# Minibinder mutations against an S26 family signal peptidase

The target was the S26 family signal peptidase from Mobilitalea sibirica.

Target sequence: MCQIKNIEFKTLYPFVKEIIDFGKHIRITVTGMSMYPFLRSNKDSVVLKATEYSNIRKGDIVLVQMDSKQYILHRIVRRKKHFFYMCGDAQTVSEGPIRKDQIIAKVIHVWREGRCISCSNLYWRILSFNWILLFPFRRFIIMTYCRVIRKIYHRILGGSLS

Starting binder: MKKISDKKKVKKILKLLKKAEKSNSKVSKSEFESILYQIIQFVAKYNISEEEYKKLRKEFKKVLAKWDKDDDDDDIPFEIIIQIQ

Predicted starting complex, target first:
């Protein structure tokens, strides 16, 4: 019920980890623009679940602790035997190798505009794979999406988009 | 803005956790969420020593273990909206 604002994730992480390791799920609000347009900063939230490396597939979104102690929520773009590469959906450079012990959790649900989307949903899986395949065209797709969404909202519902 | 550790307030949170641990009844999801929220607000407001932080984690883990792990929990996540920077 109560929302927690302006708290750094690193301060809360140990409690989040205890919940996840106990086998429960936790919902967090996404910040930053690196997962745009799939996860919008301060608008969308994700449900995290503890995971093992064997249960992670190309296209999954994972929460990782980097060696720099940063916590990053990005999409797996390439999976190898003992490590993987990931990339933010709005980014053009992948990160890796990421060791399997750096994985904290995977996203199982996305909350967007009051709707809950399962990451196992077929349409979500297809969209995720296509986003990886469309890597060279990301900037163009994102720019067009922003312009189309603004035009549709102005035309149908008025300008409530900022 | 600095947050100053307050040993008295840490003791209050630890008492809350120990009371929940010692209760004969299971801890409901809503009770657990309330406790977690109080811990988060406290940690956000005050500077806590590493030792105090470890105590809070340990007692929190004990209370978490009293939470009823029935089958319905898989579909109902904790709803704590935390912003990742």
């Amino acid at each position: 019920m109560c929302q927690i604002k302006n708290i750094e994730f690193k301060t809360l992480y140990p409690f989040v980890k205890e919940i996840i390791d106990f086998g429960k799920h936790i919902r967090i609000t996404v910040t930053g623009m690196s997962m745009y347009p799939f996860l919008r900063s301060n608008k969308d939230s994700v449900v995290l679940k503890a995971t093992e490396y064997s249960n992670i597939r190309k296209g999954d979104i994972v929460l990782v602790q980097m060696d720099s102690k940063q916590y990053i929520l990005h999409r797996i773009v390439r999976r190898k035997k003992h490590f993987f590469y990931m990339c933010g959906d709005a980014q053009t450079v992948s990160e890796g190798p990421i060791r399997k012990d750096q994985i904290i959790a995977k996203v199982i649900h996305v909350w967007r505009e009051g709707r809950c989307i399962s990451c196992s949903n077929l349409y979500w899986r297809i969209l995720s794979f296509n986003w990886i395949l469309l890597f060279p065209f990301r900037r163009f797709i994102i720019m067009t999406y922003c312009r189309v969404i603004r035009k549709i909202y102005h035309r149908i519902l008025g300008g409530s988009l900022s | 803005m600095k947050k100053i550790s307050d040993k008295k307030k840490v003791k209050k949170i630890l008492k809350l956790l120990k009371k929940a641990e010692k209760s004969n009844s299971k801890v409901s999801k809503s009770e657990f969420e309330s406790i977690l929220y109080q811990i988060i607000q406290f940690v956000a407001k005050y500077n806590i020593s590493e030792e105090e932080y470890k105590k809070l984690r340990k007692e929190f883990k004990k209370v978490l273990a009293k939470w009823d792990k029935d089958d319905d929990d898989d579909d109902i996540p904790f709803e704590i909206i935390i912003q990742i920077q």

All structures and binding outcomes here were predicted by computation, not measured.

Trial 1. I82A and Q83N changed the end of the binder's strand, where Ile82 touched target Phe9, Leu12 and Ile28, and Gln83 met target Thr31. The pair came out ahead in the prediction and became the baseline. Ala82 made only light contacts, but Asn83 formed backbone hydrogen bonds with target Ile7 and Phe9. The smaller side chains may have let the backbones approach.

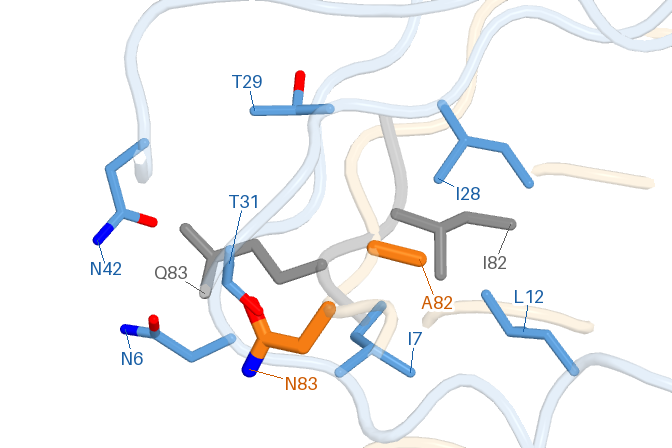
Q83N and I82A near target Ile7, Ile28 and Thr31, with old side chains gray, new ones orange and target residues blue. Each close-up shows one of several predicted models, with close polar atoms joined by dashes; the text follows the consensus of the predictions, so the two can differ.

Trial 2. F78P and E79H replaced Phe78, which touched target Ile19, and Glu79, which formed a salt bridge with target Arg27. A predicted gain followed, and both were kept. Pro78 retained backbone bonding to Arg27, while His79 contacted target Met1, Arg27 and Ile28 and hydrogen-bonded to Thr29. This broader fit may have outweighed the salt bridge.

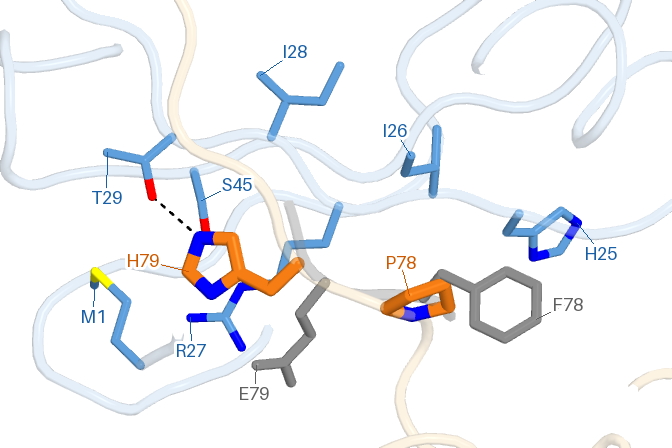
E79H and F78P near target Met1, Arg27, Ile28 and Thr29.

Trial 3. F32Y and P77L altered Phe32, against target Ile19, and Pro77, against target His25, Ile26 and Val47. The design fell far behind the baseline in the prediction. Tyr32 only grazed Ile19, and Leu77 exchanged Val47 for Ile19. Either the added hydroxyl or a loop lacking proline's rigidity could have been responsible.

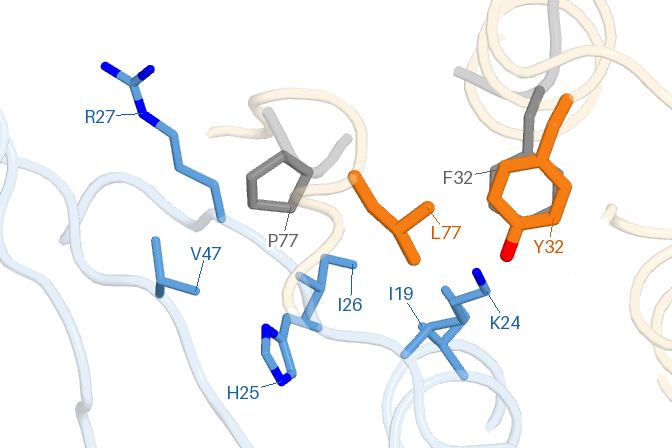
P77L and F32Y near target Ile19, His25, Ile26 and Val47.

Trial 4. V43Q and I76Y replaced Val43, which touched target Thr11 and Phe15, and Ile76, beside target Trp111. The pair underperformed in silico and was dropped. Tyr76 still met Trp111, but Gln43 lost Phe15, suggesting that a polar amide suited this hydrophobic patch poorly.

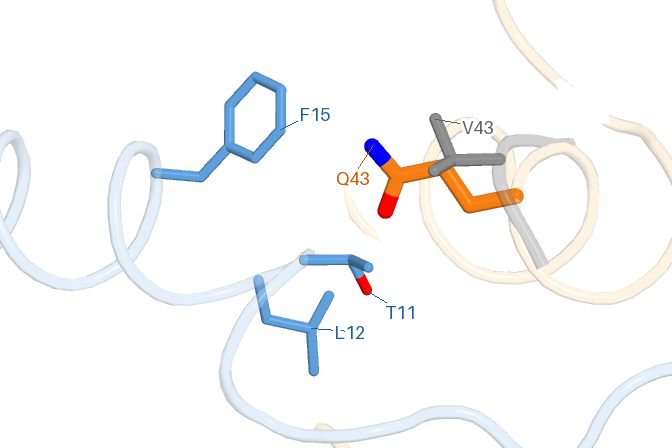
V43Q near target Thr11, Leu12 and Phe15, with the old binder overlaid on the new pose.

Trial 5. P77A and A82L changed Pro77, resting on target His25, Ile26 and Val47, and Ala82, which now touched target Phe9 and Leu12 and bonded through its backbone to Thr29 and Thr31. The predicted loss was large, and the baseline stood. Ala77 missed Val47, while Leu82 reached target Ile28 but lost those hydrogen bonds. Bulk at 82 may have disturbed strand pairing.

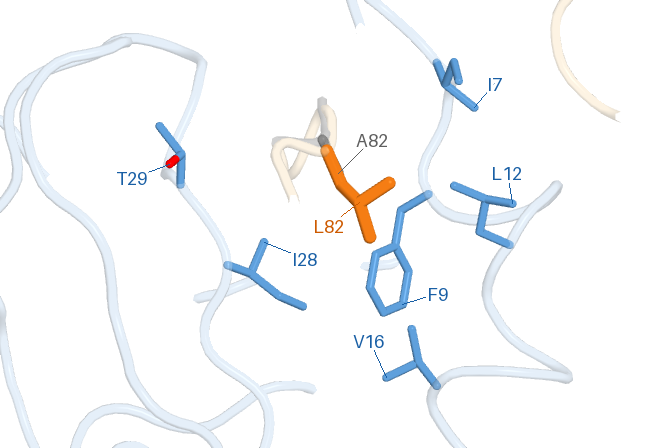
A82L near target Phe9, Leu12, Ile28 and Thr29.

Trial 6. I40Y, A65F and Q85Y came together. Ile40 had touched target Ile7 and Leu12, Ala65 target Phe22, and Gln85 target Gln70 and the Leu73 backbone. The set was predicted to diminish binding and was discarded. Tyr40 added target Glu8 and Thr11, Phe65 kept Phe22, and Tyr85 traded Gln70 for the Tyr71 backbone. Binder Tyr37 and Val43 lost contacts, perhaps displaced by the added bulk.

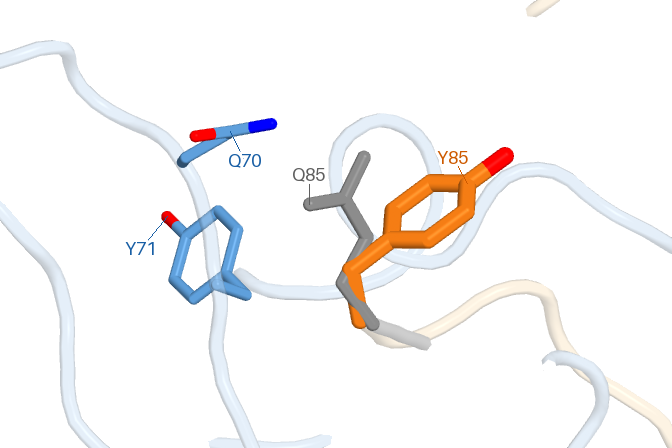
Q85Y near target Gln70 and Tyr71.

Trial 7. E33L and Q85S replaced Glu33, which had no stable target contact, and Gln85, beside target Gln70 and Leu73. The design came out behind in the prediction and was not kept. Leu33 also found no partner, and Ser85 only brushed target Thr31 and Tyr71. Losing the backbone bond to Leu73 may have loosened the binder's tail.

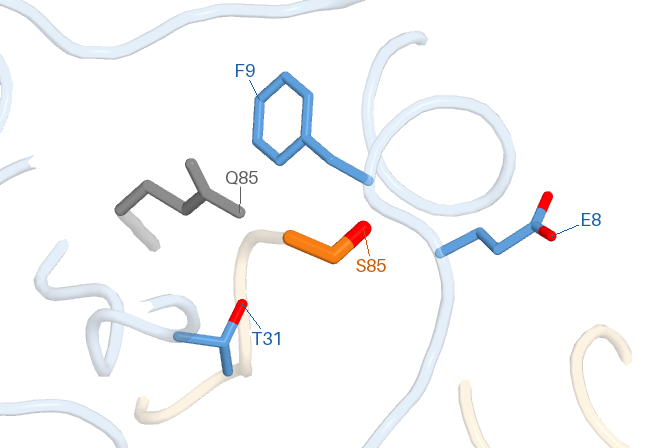
Q85S near target Glu8, Phe9 and Thr31, with the old binder overlaid on the new pose.

Trial 8. I40W and H79W changed Ile40, against target Ile7 and Leu12, and His79, which touched target Met1, Arg27 and Ile28 and bonded to Thr29. They were predicted to be severely damaging, leaving the baseline unchanged. Trp40 retained only Leu12 and Trp79 only Arg27, so the large rings probably fitted poorly.

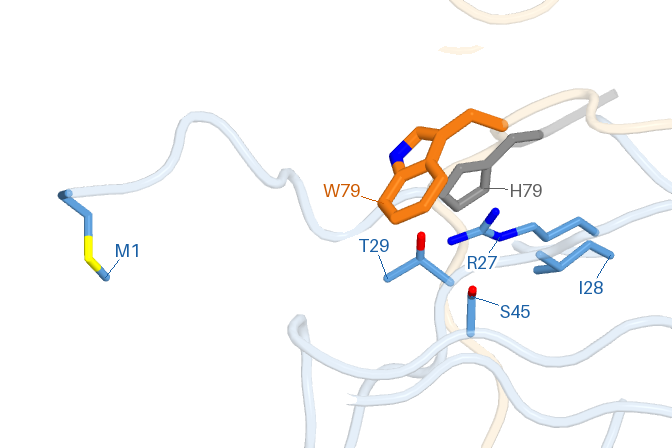
H79W near target Met1, Arg27, Ile28 and Thr29.

Trial 9. H79N, N83S and I84Y altered His79, bonded to target Thr29; Asn83, now bonded to target Glu8 and Thr31; and Ile84, against target Phe9, Ile28 and Leu73. The set greatly underperformed in silico and was dropped. Tyr84 added target Val30, but Asn79 kept only Arg27 and Ser83 only its backbone bonds. The lost side-chain hydrogen bonds were a plausible cause.

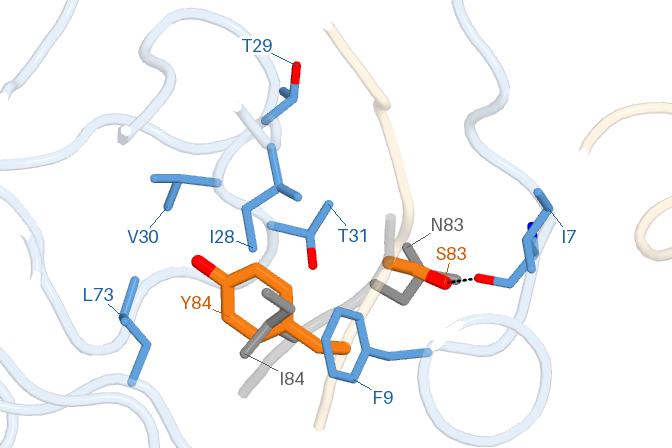
I84Y and N83S near target Phe9, Ile28, Val30 and Thr31.

Trial 10. L36I, L56A and N83T replaced Leu36, loosely against target Phe15, Ile19 and Ile26; Leu56, on target Phe15; and Asn83, bonded to target Glu8 and Thr31. A large predicted loss ruled them out. Ile36 only skimmed Ile19, Ala56 had no stable contact, and Thr83 lost Glu8. Thinner cover of Phe15 and the missing hydrogen bond could both have contributed.

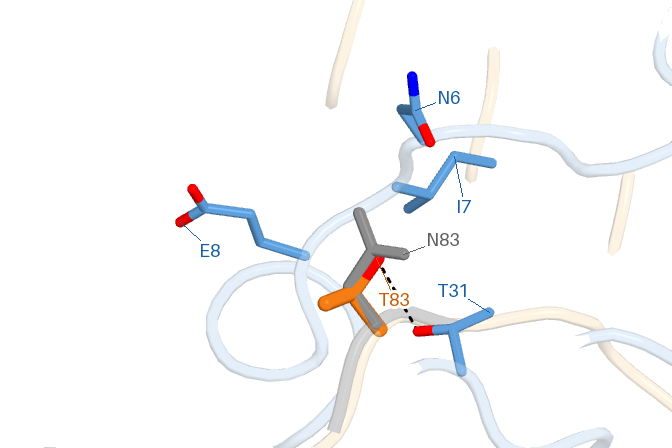
N83T near target Asn6, Ile7, Glu8 and Thr31.

Trial 11. F60I and H79T changed Phe60, spanning target Phe15, Glu18 and Ile19, and His79, bonded to target Thr29. The pair was predicted to diminish binding sharply and was discarded. Ile60 held only Phe15, and Thr79 only target Arg27. Both apparently lacked the reach of the rings they replaced.

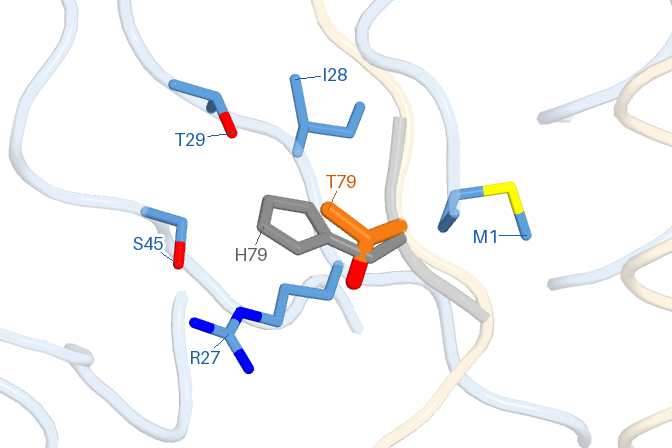
H79T near target Arg27, Ile28 and Thr29.

Trial 12. Y37L and A65G replaced Tyr37, which touched target Cys2 and Ile4 and bonded to the Cys2 backbone, and Ala65, against target Phe22. The baseline outperformed this design in silico and stayed. All these contacts faded, and the hydrogen bond vanished. Glycine may also have destabilized the binder's third helix.

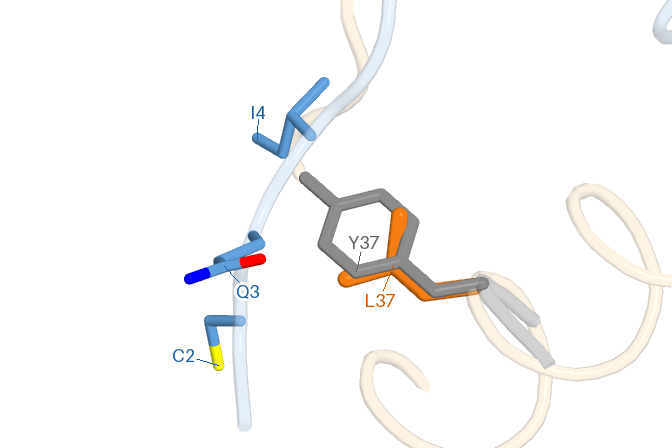
Y37L near target Cys2, Gln3 and Ile4.

Trial 13. I48V and W67L altered two loop residues: Ile48, without a stable target contact, and Trp67, against target Lys24. The pair was predicted to be advantageous and became the baseline. Val48 remained free and Leu67 kept Lys24. Other contacts came and went, including the loss of binder Tyr37's hydrogen bond, with no clear explanation for the gain.

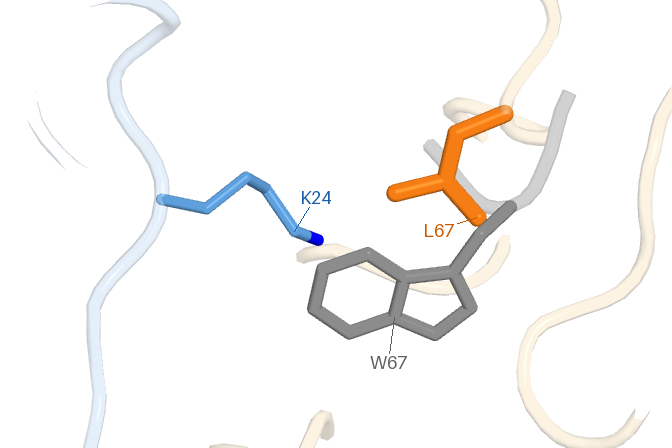
W67L beside target Lys24.

Trial 14. Y37F and A44L changed Tyr37, now against target Met1, and Ala44, against target Ile4 and Ile7. The design came out far behind in the prediction and was dropped. Phe37 touched target Cys2, but Leu44 had no lasting contact, and binder Gln41 lost Ile4. Leucine may have been too large where the second helix approached the target.

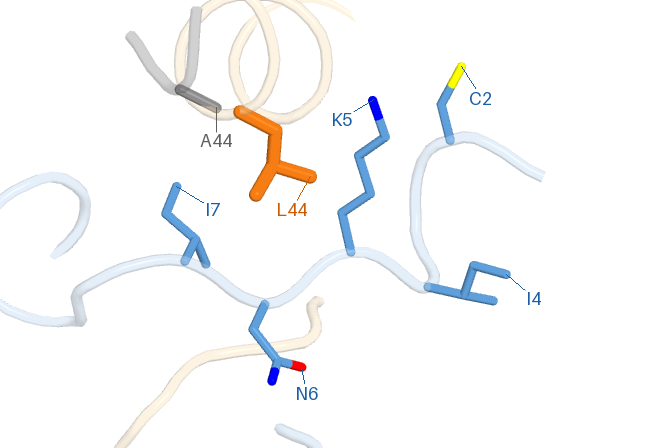
A44L near target Cys2, Ile4 and Ile7.

Trial 15. D73K, I81T and Q85N replaced Asp73, which had no stable target contact; Ile81, against target Thr29; and Gln85, backbone-bonded to target Tyr71 and Leu73. They were predicted to boost binding and were carried forward. Lys73 stayed free and Thr81 kept Thr29. Asn85 hydrogen-bonded to target Ser34 and the Leu73 backbone, so its shorter amide may have anchored the tail better.

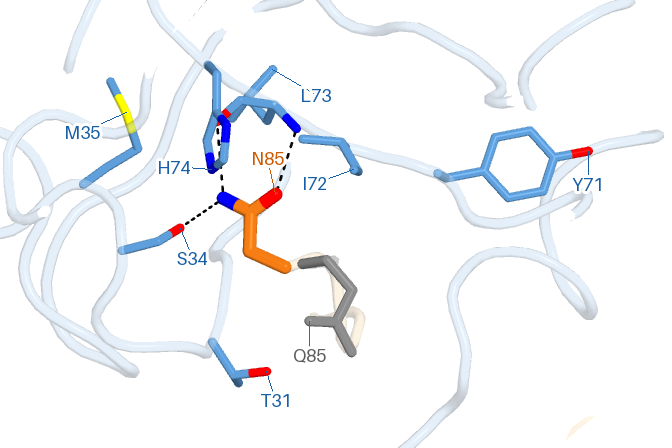
Q85N near target Ser34, Tyr71 and Leu73.

Trial 16. Y53D and L67M changed Tyr53, which covered target Pro14 and Phe15 and bonded to the Thr11 backbone, and Leu67, against target Lys24. The result was a predicted loss, and the baseline held. Met67 kept Lys24, but Asp53 lost all of tyrosine's contacts, probably being too short and too charged for that surface.

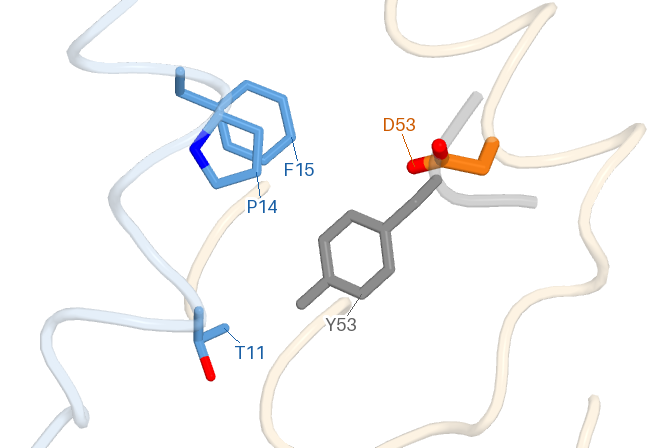
Y53D near target Thr11, Pro14 and Phe15.

The best design came from trial 15 and carried I48V, W67L, D73K, F78P, E79H, I81T, A82L's smaller counterpart I82A, Q83N and Q85N. It far outperformed the starting binder in silico, with a confidently modelled interface.

Final binder: MKKISDKKKVKKILKLLKKAEKSNSKVSKSEFESILYQIIQFVAKYNVSEEEYKKLRKEFKKVLAKLDKDDDKDDIPPHITANIN

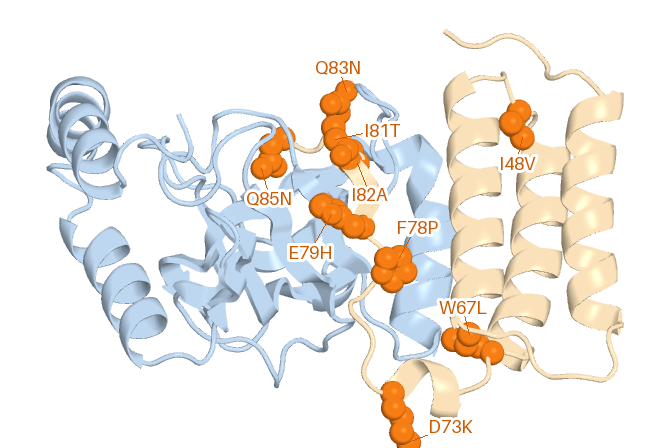
The final complex, with the target pale blue, the binder pale orange and side chains that differ from the start as orange spheres.

Because mutations were always combined, preferences at single positions remained inferences. The predictions favored hydrophobic cover of the target helix around Leu12, Phe15 and Ile19, supplied by binder Phe32, Leu36, Ile40, Leu56 and Phe60, with Val43 beside target Thr11. Binder Tyr53 added a ring and a hydrogen bond, Arg57 paired with target Glu18, and a small Ala44 suited target Ile4 and Ile7.

Along target Arg27 to Thr31, the predictions favored a closely paired binder strand, entered through rigid Pro77 and Pro78, with hydrophobic Ile80 and small Ala82. Hydrogen-bonding side chains complemented it: His79 for target Thr29, Asn83 for Glu8 and Thr31, and Asn85 for Ser34. They argued against extra bulk at binder positions 40, 44 and 82, polar replacements at 43 and 53, smaller residues at 56 and 60, and giving up Pro77, His79 or Asn83.